Q: The target is a bromo domain-containing protein from Digenea, possibly just one domain of it: MEPVWIQEAKQLAEKIRPILNALRSHILAGPFQKPVTVDEAPDYYDIIVFPIDLSTMWERLKSNYYVTKSLFIADMMRMFHNCRTYNQQDSYLYRSANTLERYFINKMKEADLWP

The starting design is an 80-residue minibinder: MKKKVSKKKIKSLAKKLFKVIKWLAKNGDPEIAFEILIEIAEKVDPDDDSEAVKILKKYLKKLFKILFENSGGKKKKPKR

Predicted complex (target, then binder):
């Protein structure tokens, strides 16, 4: 028999999974699908101390890491914050982060998970 | 919205858009090409499940991928 907190994490995961899938399938999600590599951005890890991406969130979801909605919100919002920190304000990546963030918040509200 | 948009028509429009965006990326500032694609992507309802929109989403994702790969060729500048 699994501990109660694992059962609750699995129940939360069922609510989160469609939201994370919607983000993963979004037209603008390509740059956020996998960890940034040194080849793509040689100085990225000098600037971004706590990287996160959609594939890592997917693995965390599968491993029941998201025992609260706040952990999921923190990872997702940090992904957008990292993007806006590394990229220039007038870049398409900065704009993509803003658009995806609005979409994410709306999906969370629809699921009664925001704030 | 009209349901009579065929898959063939959407593919034709996507090919025309790809030619324009590729030309802009090669002959102008690639960031301008990305801005145009983002403007188009933002007008697409990401939750629309109609077949026409699903096909449009698929082609837009492909255009973003190709533009990103072509703009990031061997002449890439890491300062962004």
């Amino acid at each position: 028999m699994e501990p109660v907190w694992i059962q609750e994490a699995k129940q939360l995961a069922e609510k989160i999974r469609p939201i994370l899938n919607a983000l993963r399938s979004h037209i603008l999600a390509g740059p956020f699908q996998k960890p940034v590599t040194v080849d793509e951005a040689p100085d990225y890890y000098d600037i971004i101390v706590f990287p996160i991406d959609l594939s890592t969130m997917w693995e965390r979801l599968k491993s029941n890491y998201y025992v609260t909605k706040s952990l999921f919100i923190a990872d997702m919002m940090r992904m957008f914050h990292n993007c806006r920190t590394y990229n220039q304000q007038d870049s398409y990546l900065y704009r993509s982060a803003n658009t995806l963030e609005r979409y994410f918040i709306n999906k969370m509200k629809e699921a009664d998970l925001w704030p | 919205m009209k349901k009579k948009v065929s898959k063939k028509k959407i593919k034709s429009l996507a090919k025309k858009l790809f030619k324009v965006i590729k030309w802009l990326a090669k002959n102008g500032d690639p960031e301008i090409a990305f801005e145009i694609l983002i403007e188009i992507a933002e007008k697409v309802d990401p939750d629309d499940d109609s077949e026409a929109v699903k096909i449009l989403k698929k082609y837009l994702k492909k255009l973003f991928k190709i533009l990103f790969e072509n703009s990031g060729g061997k002449k890439k500048k890491p300062k962004r």

Where do they meet?

A: Every structure and outcome here is computed, and none is measured. The binder's second helix lies against target Y92, R95 and T99, and the following loop reaches target H26, Y103 and K107. Its third helix covers target I27 and L28.

Q: Is R80Q predicted to make the binder less effective?

A: No, about equally effective. The arginine at the binder's tip only grazes target Y86, N87 and Q88, and glutamine finds no lasting partner. Small rearrangements around binder A41 and F64 bring no net gain, so the starting design remains the parent sequence.

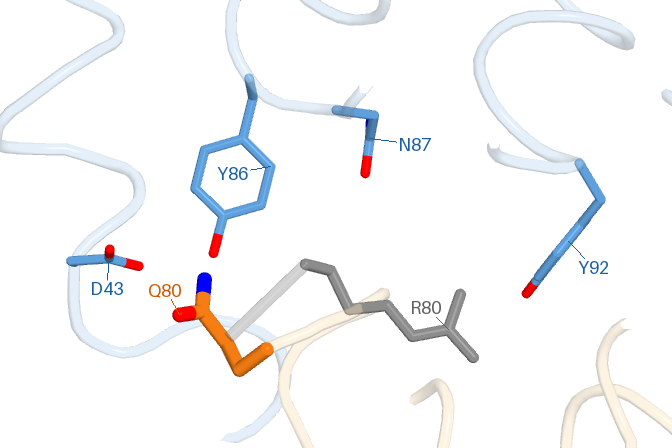
R80Q near target D43, Y86, N87 and Y92, with the old side chain in gray, the new one in orange and target residues in blue. These views use one predicted model apiece and draw its polar contacts as dashes; the text goes by what most predictions agree on, which may be fewer bonds.

Q: Give me a call on K79N: keep, cut or indifferent?

A: Indifferent; predicted binding is flat. Lysine brushes target D43, while asparagine brushes target Y86. Neither engages firmly, which probably explains why losing the charge matters little. The parent stays.

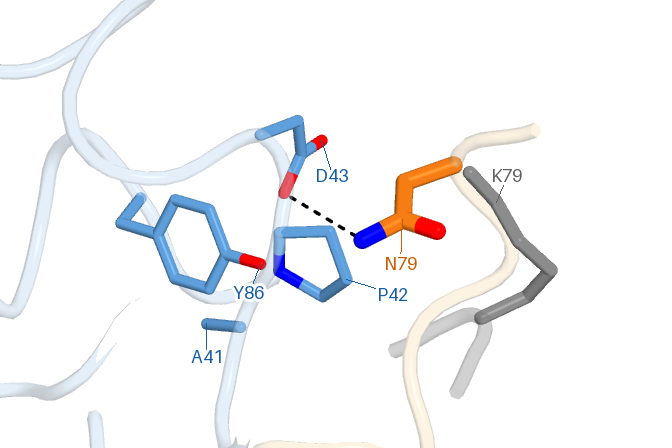
K79N near target A41, P42, D43 and Y86, with the old binder laid onto the new pose.

Q: Explain what E39H and L60F together do to binding.

A: They severely impair predicted binding and are dropped. In the parent, binder E39 forms a salt bridge with target R95, and binder L60 rests against target I27. The variant cannot be placed reliably. Histidine gives up the negative charge and phenylalanine may crowd I27, but neither can be blamed individually.

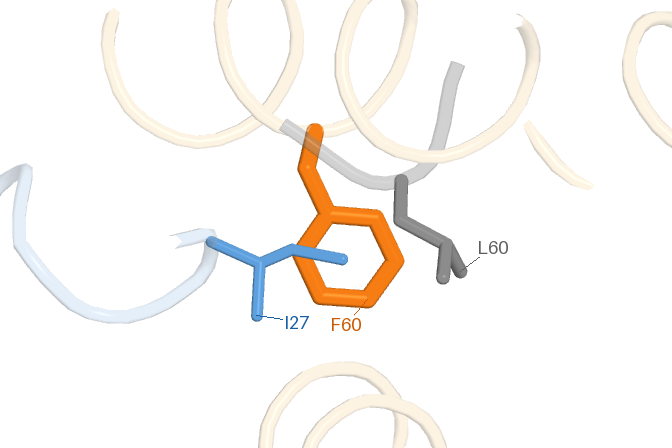
L60F beside target I27.

Q: Does R80K weaken the modelled binding?

A: No, it is about the same. Lysine keeps the charge but not arginine's faint contacts with target Y86, N87 and Q88. Together with R80Q, this suggests the last residue contributes little. The parent is unchanged.

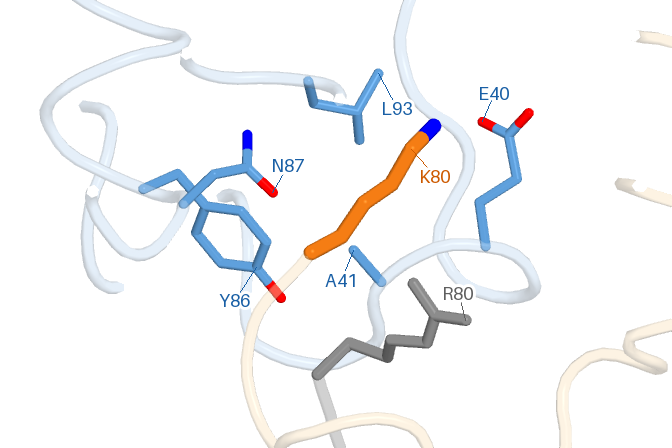
R80K near target E40, A41, Y86, N87 and L93, with the old binder laid onto the new pose.

Q: What is your call on P78W?

A: Indifferent; predicted binding hardly moves. Proline only skims target Y86, whereas tryptophan settles among target residues including P31, F32, V36, Y86 and L93, and its backbone hydrogen bonds to that of target E40. Neighboring binder residues gain contacts too. These additions do not explain the flat result, and the substitution is not carried forward.

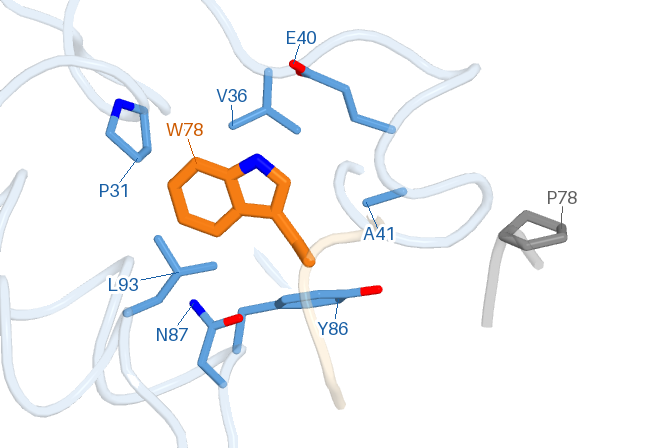
P78W with target P31, V36, E40, A41, Y86, N87 and L93, the old binder laid onto the new pose.

Q: What does E35Q do to binding?

A: It enhances predicted binding. The glutamate has no stable partner. With a shift in pose, glutamine lies against target Y92 and hydrogen bonds to target R95 and the backbone of target D90. Its amide can donate a hydrogen bond to a backbone carbonyl, which charged glutamate cannot, and this may account for the gain. E35Q enters the parent sequence.

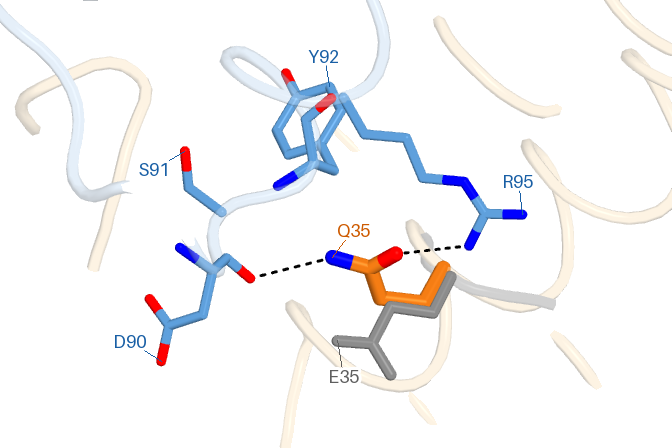
E35Q with target D90, S91, Y92 and R95.

Q: Is A41W expected to make the binder less effective?

A: Yes, far less, so it is discarded. The binder's alanine sits against target I27, and with tryptophan no dependable complex emerges. The large ring probably cannot fit where the helix approaches the target so closely.

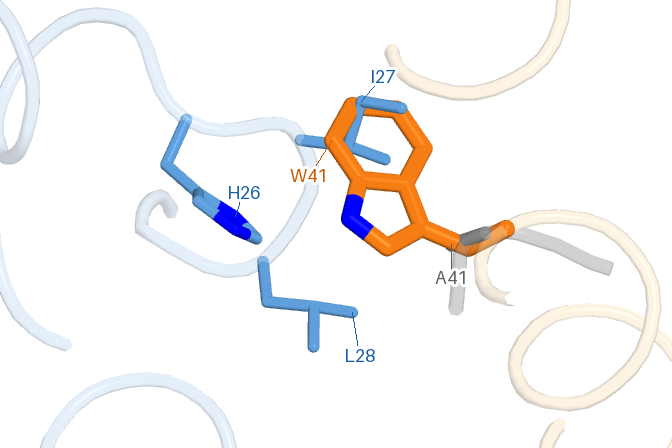
A41W near target H26, I27 and L28, with the variant laid onto the earlier design's pose.

Q: Keep, cut or indifferent on I38N?

A: Cut; predicted binding worsens sharply. Binder I38 nestles against target Y92 and R95, and the asparagine variant has no trustworthy placement. An aromatic ring and arginine's aliphatic stem suit a hydrophobic partner, so a polar amide likely pays for burial without enough in return.

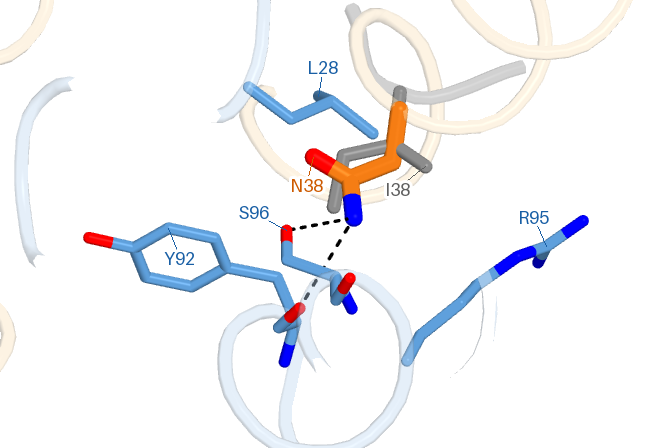
I38N with target L28, Y92, R95 and S96.

Q: Explain the effect of P78A.

A: It leaves predicted binding essentially unchanged. In the current parent, the proline touches target Y86, while alanine makes no persistent contact. With both a large and a small replacement neutral, this position appears to matter little. Proline stays.

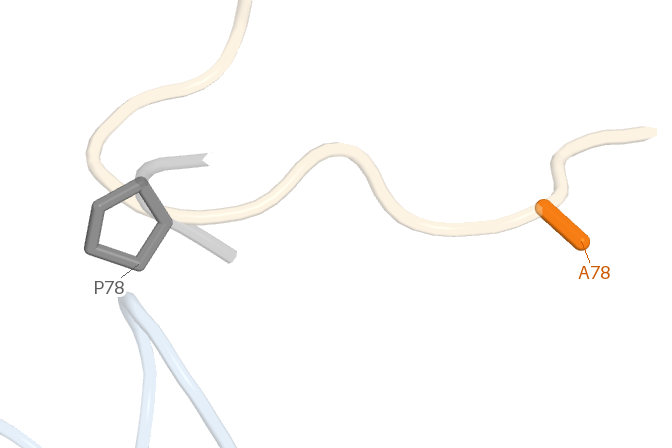
P78A, with the old binder laid onto the new pose and no target residue close enough to draw.

Q: Does D47E reduce predicted binding?

A: Yes, and it is rejected. Binder D47 lies against target Y103, hydrogen bonds to it and forms a salt bridge with target K107, despite the like charge of target E110 nearby. Glutamate keeps the hydrogen bond and salt bridge, but leans on K107 instead of Y103, and the pose shifts. Binder R80 gains contact with target P31 without making up the loss. The shorter acid may simply hold the loop at a better distance.

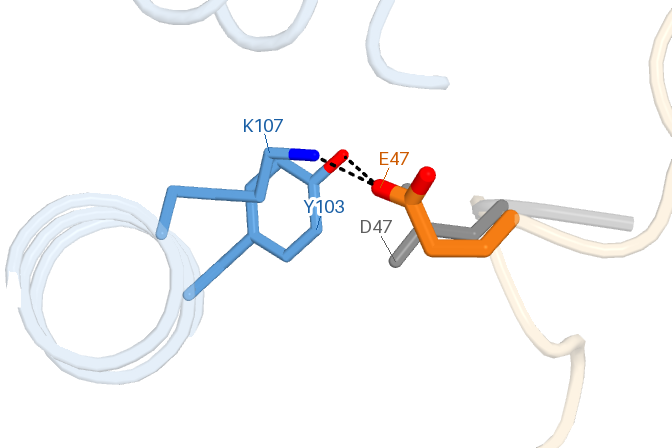
D47E with target Y103 and K107.

Q: Give me a call on F34L with L56A.

A: Cut; modelled binding worsens. Leucine at binder position 34 still meets target Y92, and position 56 has no regular target contact in either form. The pose moves, separating binder E31 from target S91 and breaking the hydrogen bond from binder Q35 to target R95, although binder I38 and F64 find new contacts. Losing an aromatic partner for Y92 or weakening the binder's own core could be responsible; this variant cannot distinguish them.

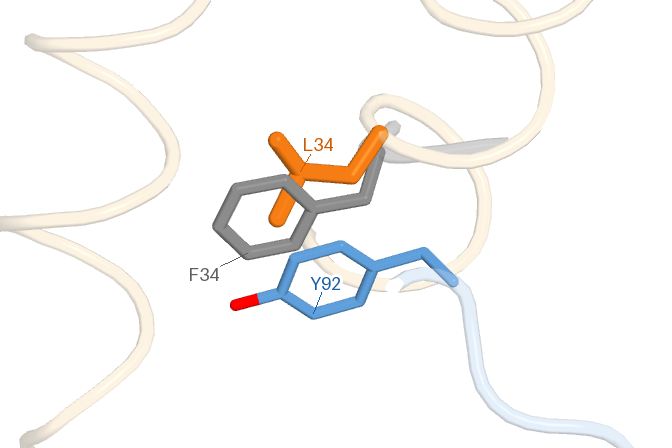
F34L beside target Y92.

Q: How does S71Y affect binding?

A: It enhances predicted binding and joins the parent sequence. Neither serine nor tyrosine holds a contact with the target. The pose shifts, bringing binder I38 onto target L28 and moving binder F64 from target I27 to P31 and Y92. The benefit is presumably indirect, but the preceding variant shows the same new contacts and fares worse, so they alone do not explain it.

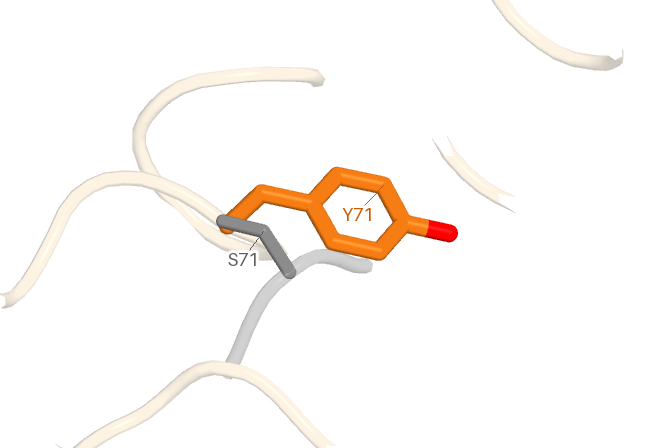
S71Y, with no target residue close enough to draw.

Q: Are E39I and A41V together predicted to make the binder less effective?

A: No, more effective, and both are carried forward. By now binder E39 only grazes target R95, and isoleucine makes a nonpolar contact with that arginine. Binder V41 meets target I27 and L28 as alanine does, perhaps filling the space better without tryptophan's bulk. The gain comes despite binder Q35 losing its hydrogen bond to target R95 and binder V44 leaving target I27. Neither substitution can take the credit alone.

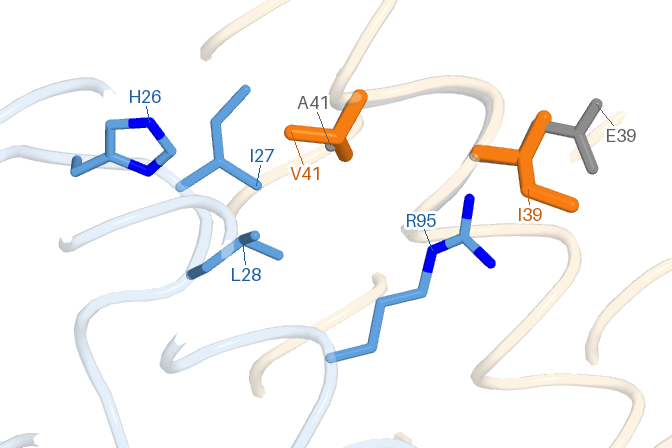
A41V and E39I with target H26, I27, L28 and R95.

Q: Keep, cut or indifferent on F68R?

A: Indifferent; computed binding is flat. Phenylalanine rests on target P31, and arginine keeps that contact while reaching target G30 and Y92. Its long stem can plausibly stand in for the ring here. The parent retains F68.

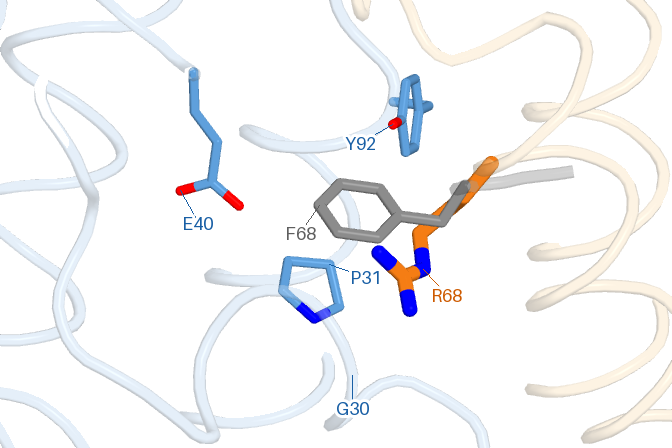
F68R with target G30, P31, E40 and Y92.

Q: Explain what G72L does.

A: It greatly impairs predicted binding and is dropped. The binder's loop glycine lightly touches target Y92, leucine lightly touches target E40, and binder F64 loses Y92. These small changes hardly explain so large a fall. Glycine may permit a backbone turn that leucine disfavors.

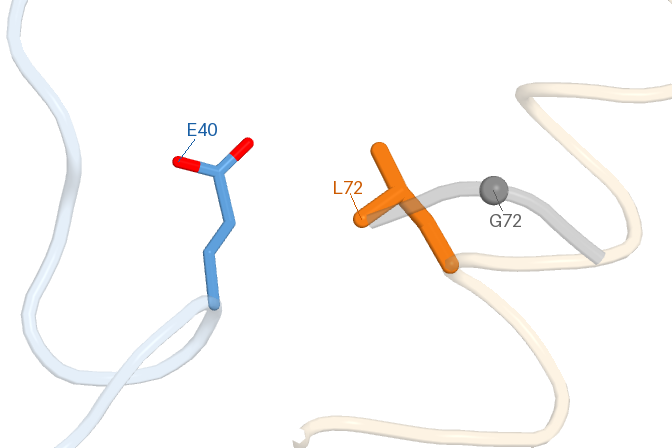
G72L near target E40, with the old binder laid onto the new pose.

Q: Does K61N cost any predicted binding?

A: No, it is about as effective. Binder K61 hydrogen bonds to the backbone of target S25 and lies along target I27, whereas the shorter asparagine scarcely reaches I27. The pose shifts, and binder K75 gains a backbone hydrogen bond with target E40. Either that compensates or the lysine's contacts are worth little. The parent keeps K61.

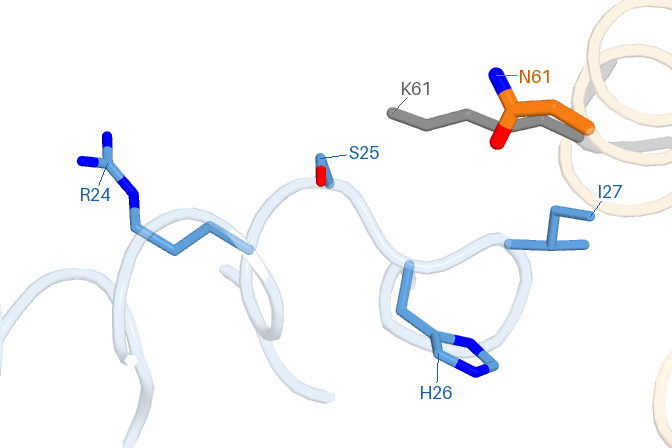
K61N with target R24, S25, H26 and I27.

Q: Your call on I38K with E42Y?

A: Cut; predicted binding worsens drastically. Binder I38 fits against target L28, Y92 and R95, while binder E42 forms salt bridges with target R95 and R102 and hydrogen bonds to target T99. The variant yields no reliable arrangement. It puts a positive charge at a hydrophobic spot beside R95 and removes the arginines' acidic partner. Either could be enough.

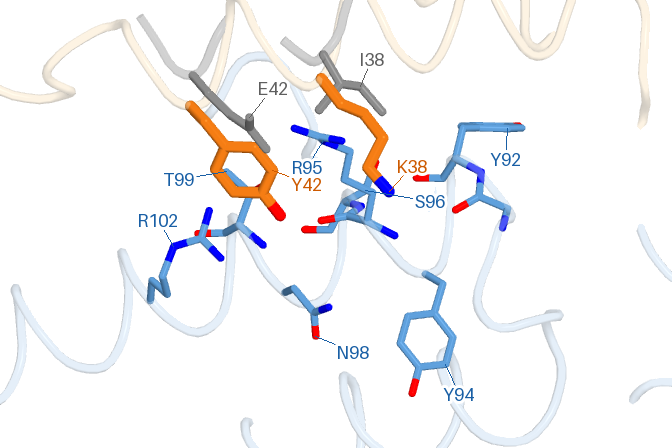
I38K and E42Y near target Y92, R95, T99 and R102, with the variant laid onto the earlier design's pose.

Q: What does E42A do to binding?

A: It strongly impairs predicted binding and is rejected. Alanine loses the glutamate's links to target R95, T99 and R102, and a restored hydrogen bond from binder Q35 to R95 does not compensate. This substitution isolates position 42 and points to its carboxylate as an anchor.

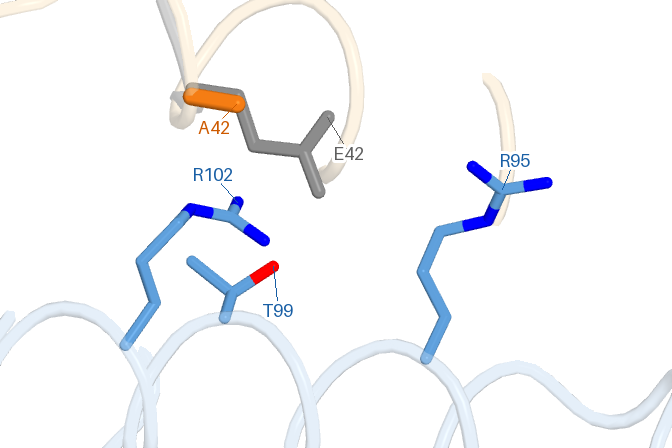
E42A with target R95, T99 and R102.

Q: Which design comes out best overall?

A: The one carrying E35Q, E39I, A41V and S71Y. It is predicted to bind far better than the start, with a confidently modelled interface. Its sequence is: MKKKVSKKKIKSLAKKLFKVIKWLAKNGDPEIAFQILIIIVEKVDPDDDSEAVKILKKYLKKLFKILFENYGGKKKKPKR

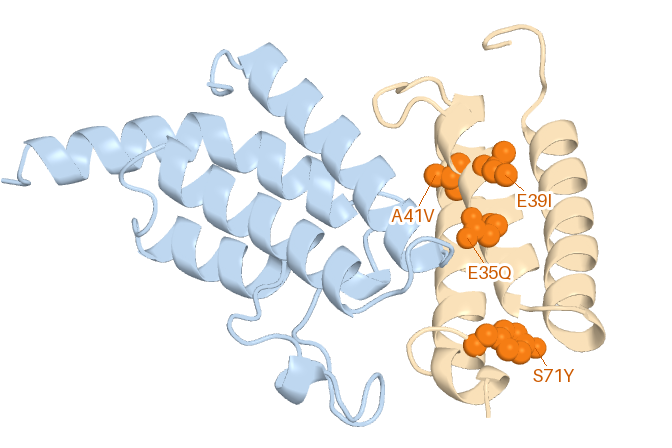
The whole final complex, with the target in pale blue, the binder in pale orange and side chains that differ from the start as orange spheres.

Q: What does this target want from a binder?

A: The predictions favor a close hydrophobic fit over target I27, L28 and Y92, flanked by well-placed polar groups. Binder position 38 suits a nonpolar side chain such as isoleucine, and position 41 a small one, with valine favored when paired with I39 against target R95. Binder F34, L60 and F64 complete that surface, though none is tested alone.

Among polar contacts, the predictions favor glutamate at binder 42 for target R95, T99 and R102, aspartate at 47 for target Y103 and K107, and glutamine at 35 for the backbone of target D90. They also favor tyrosine at binder 71 and glycine at 72, for less clear reasons. Binder positions 61, 68 and 78 to 80 tolerate the replacements tried, and extra contacts there bring no predicted gain.

The changes to avoid in the binder are a polar side chain at 38, a bulky ring at 41, loss of the acid at 42, a longer acid at 47 and leucine in place of G72.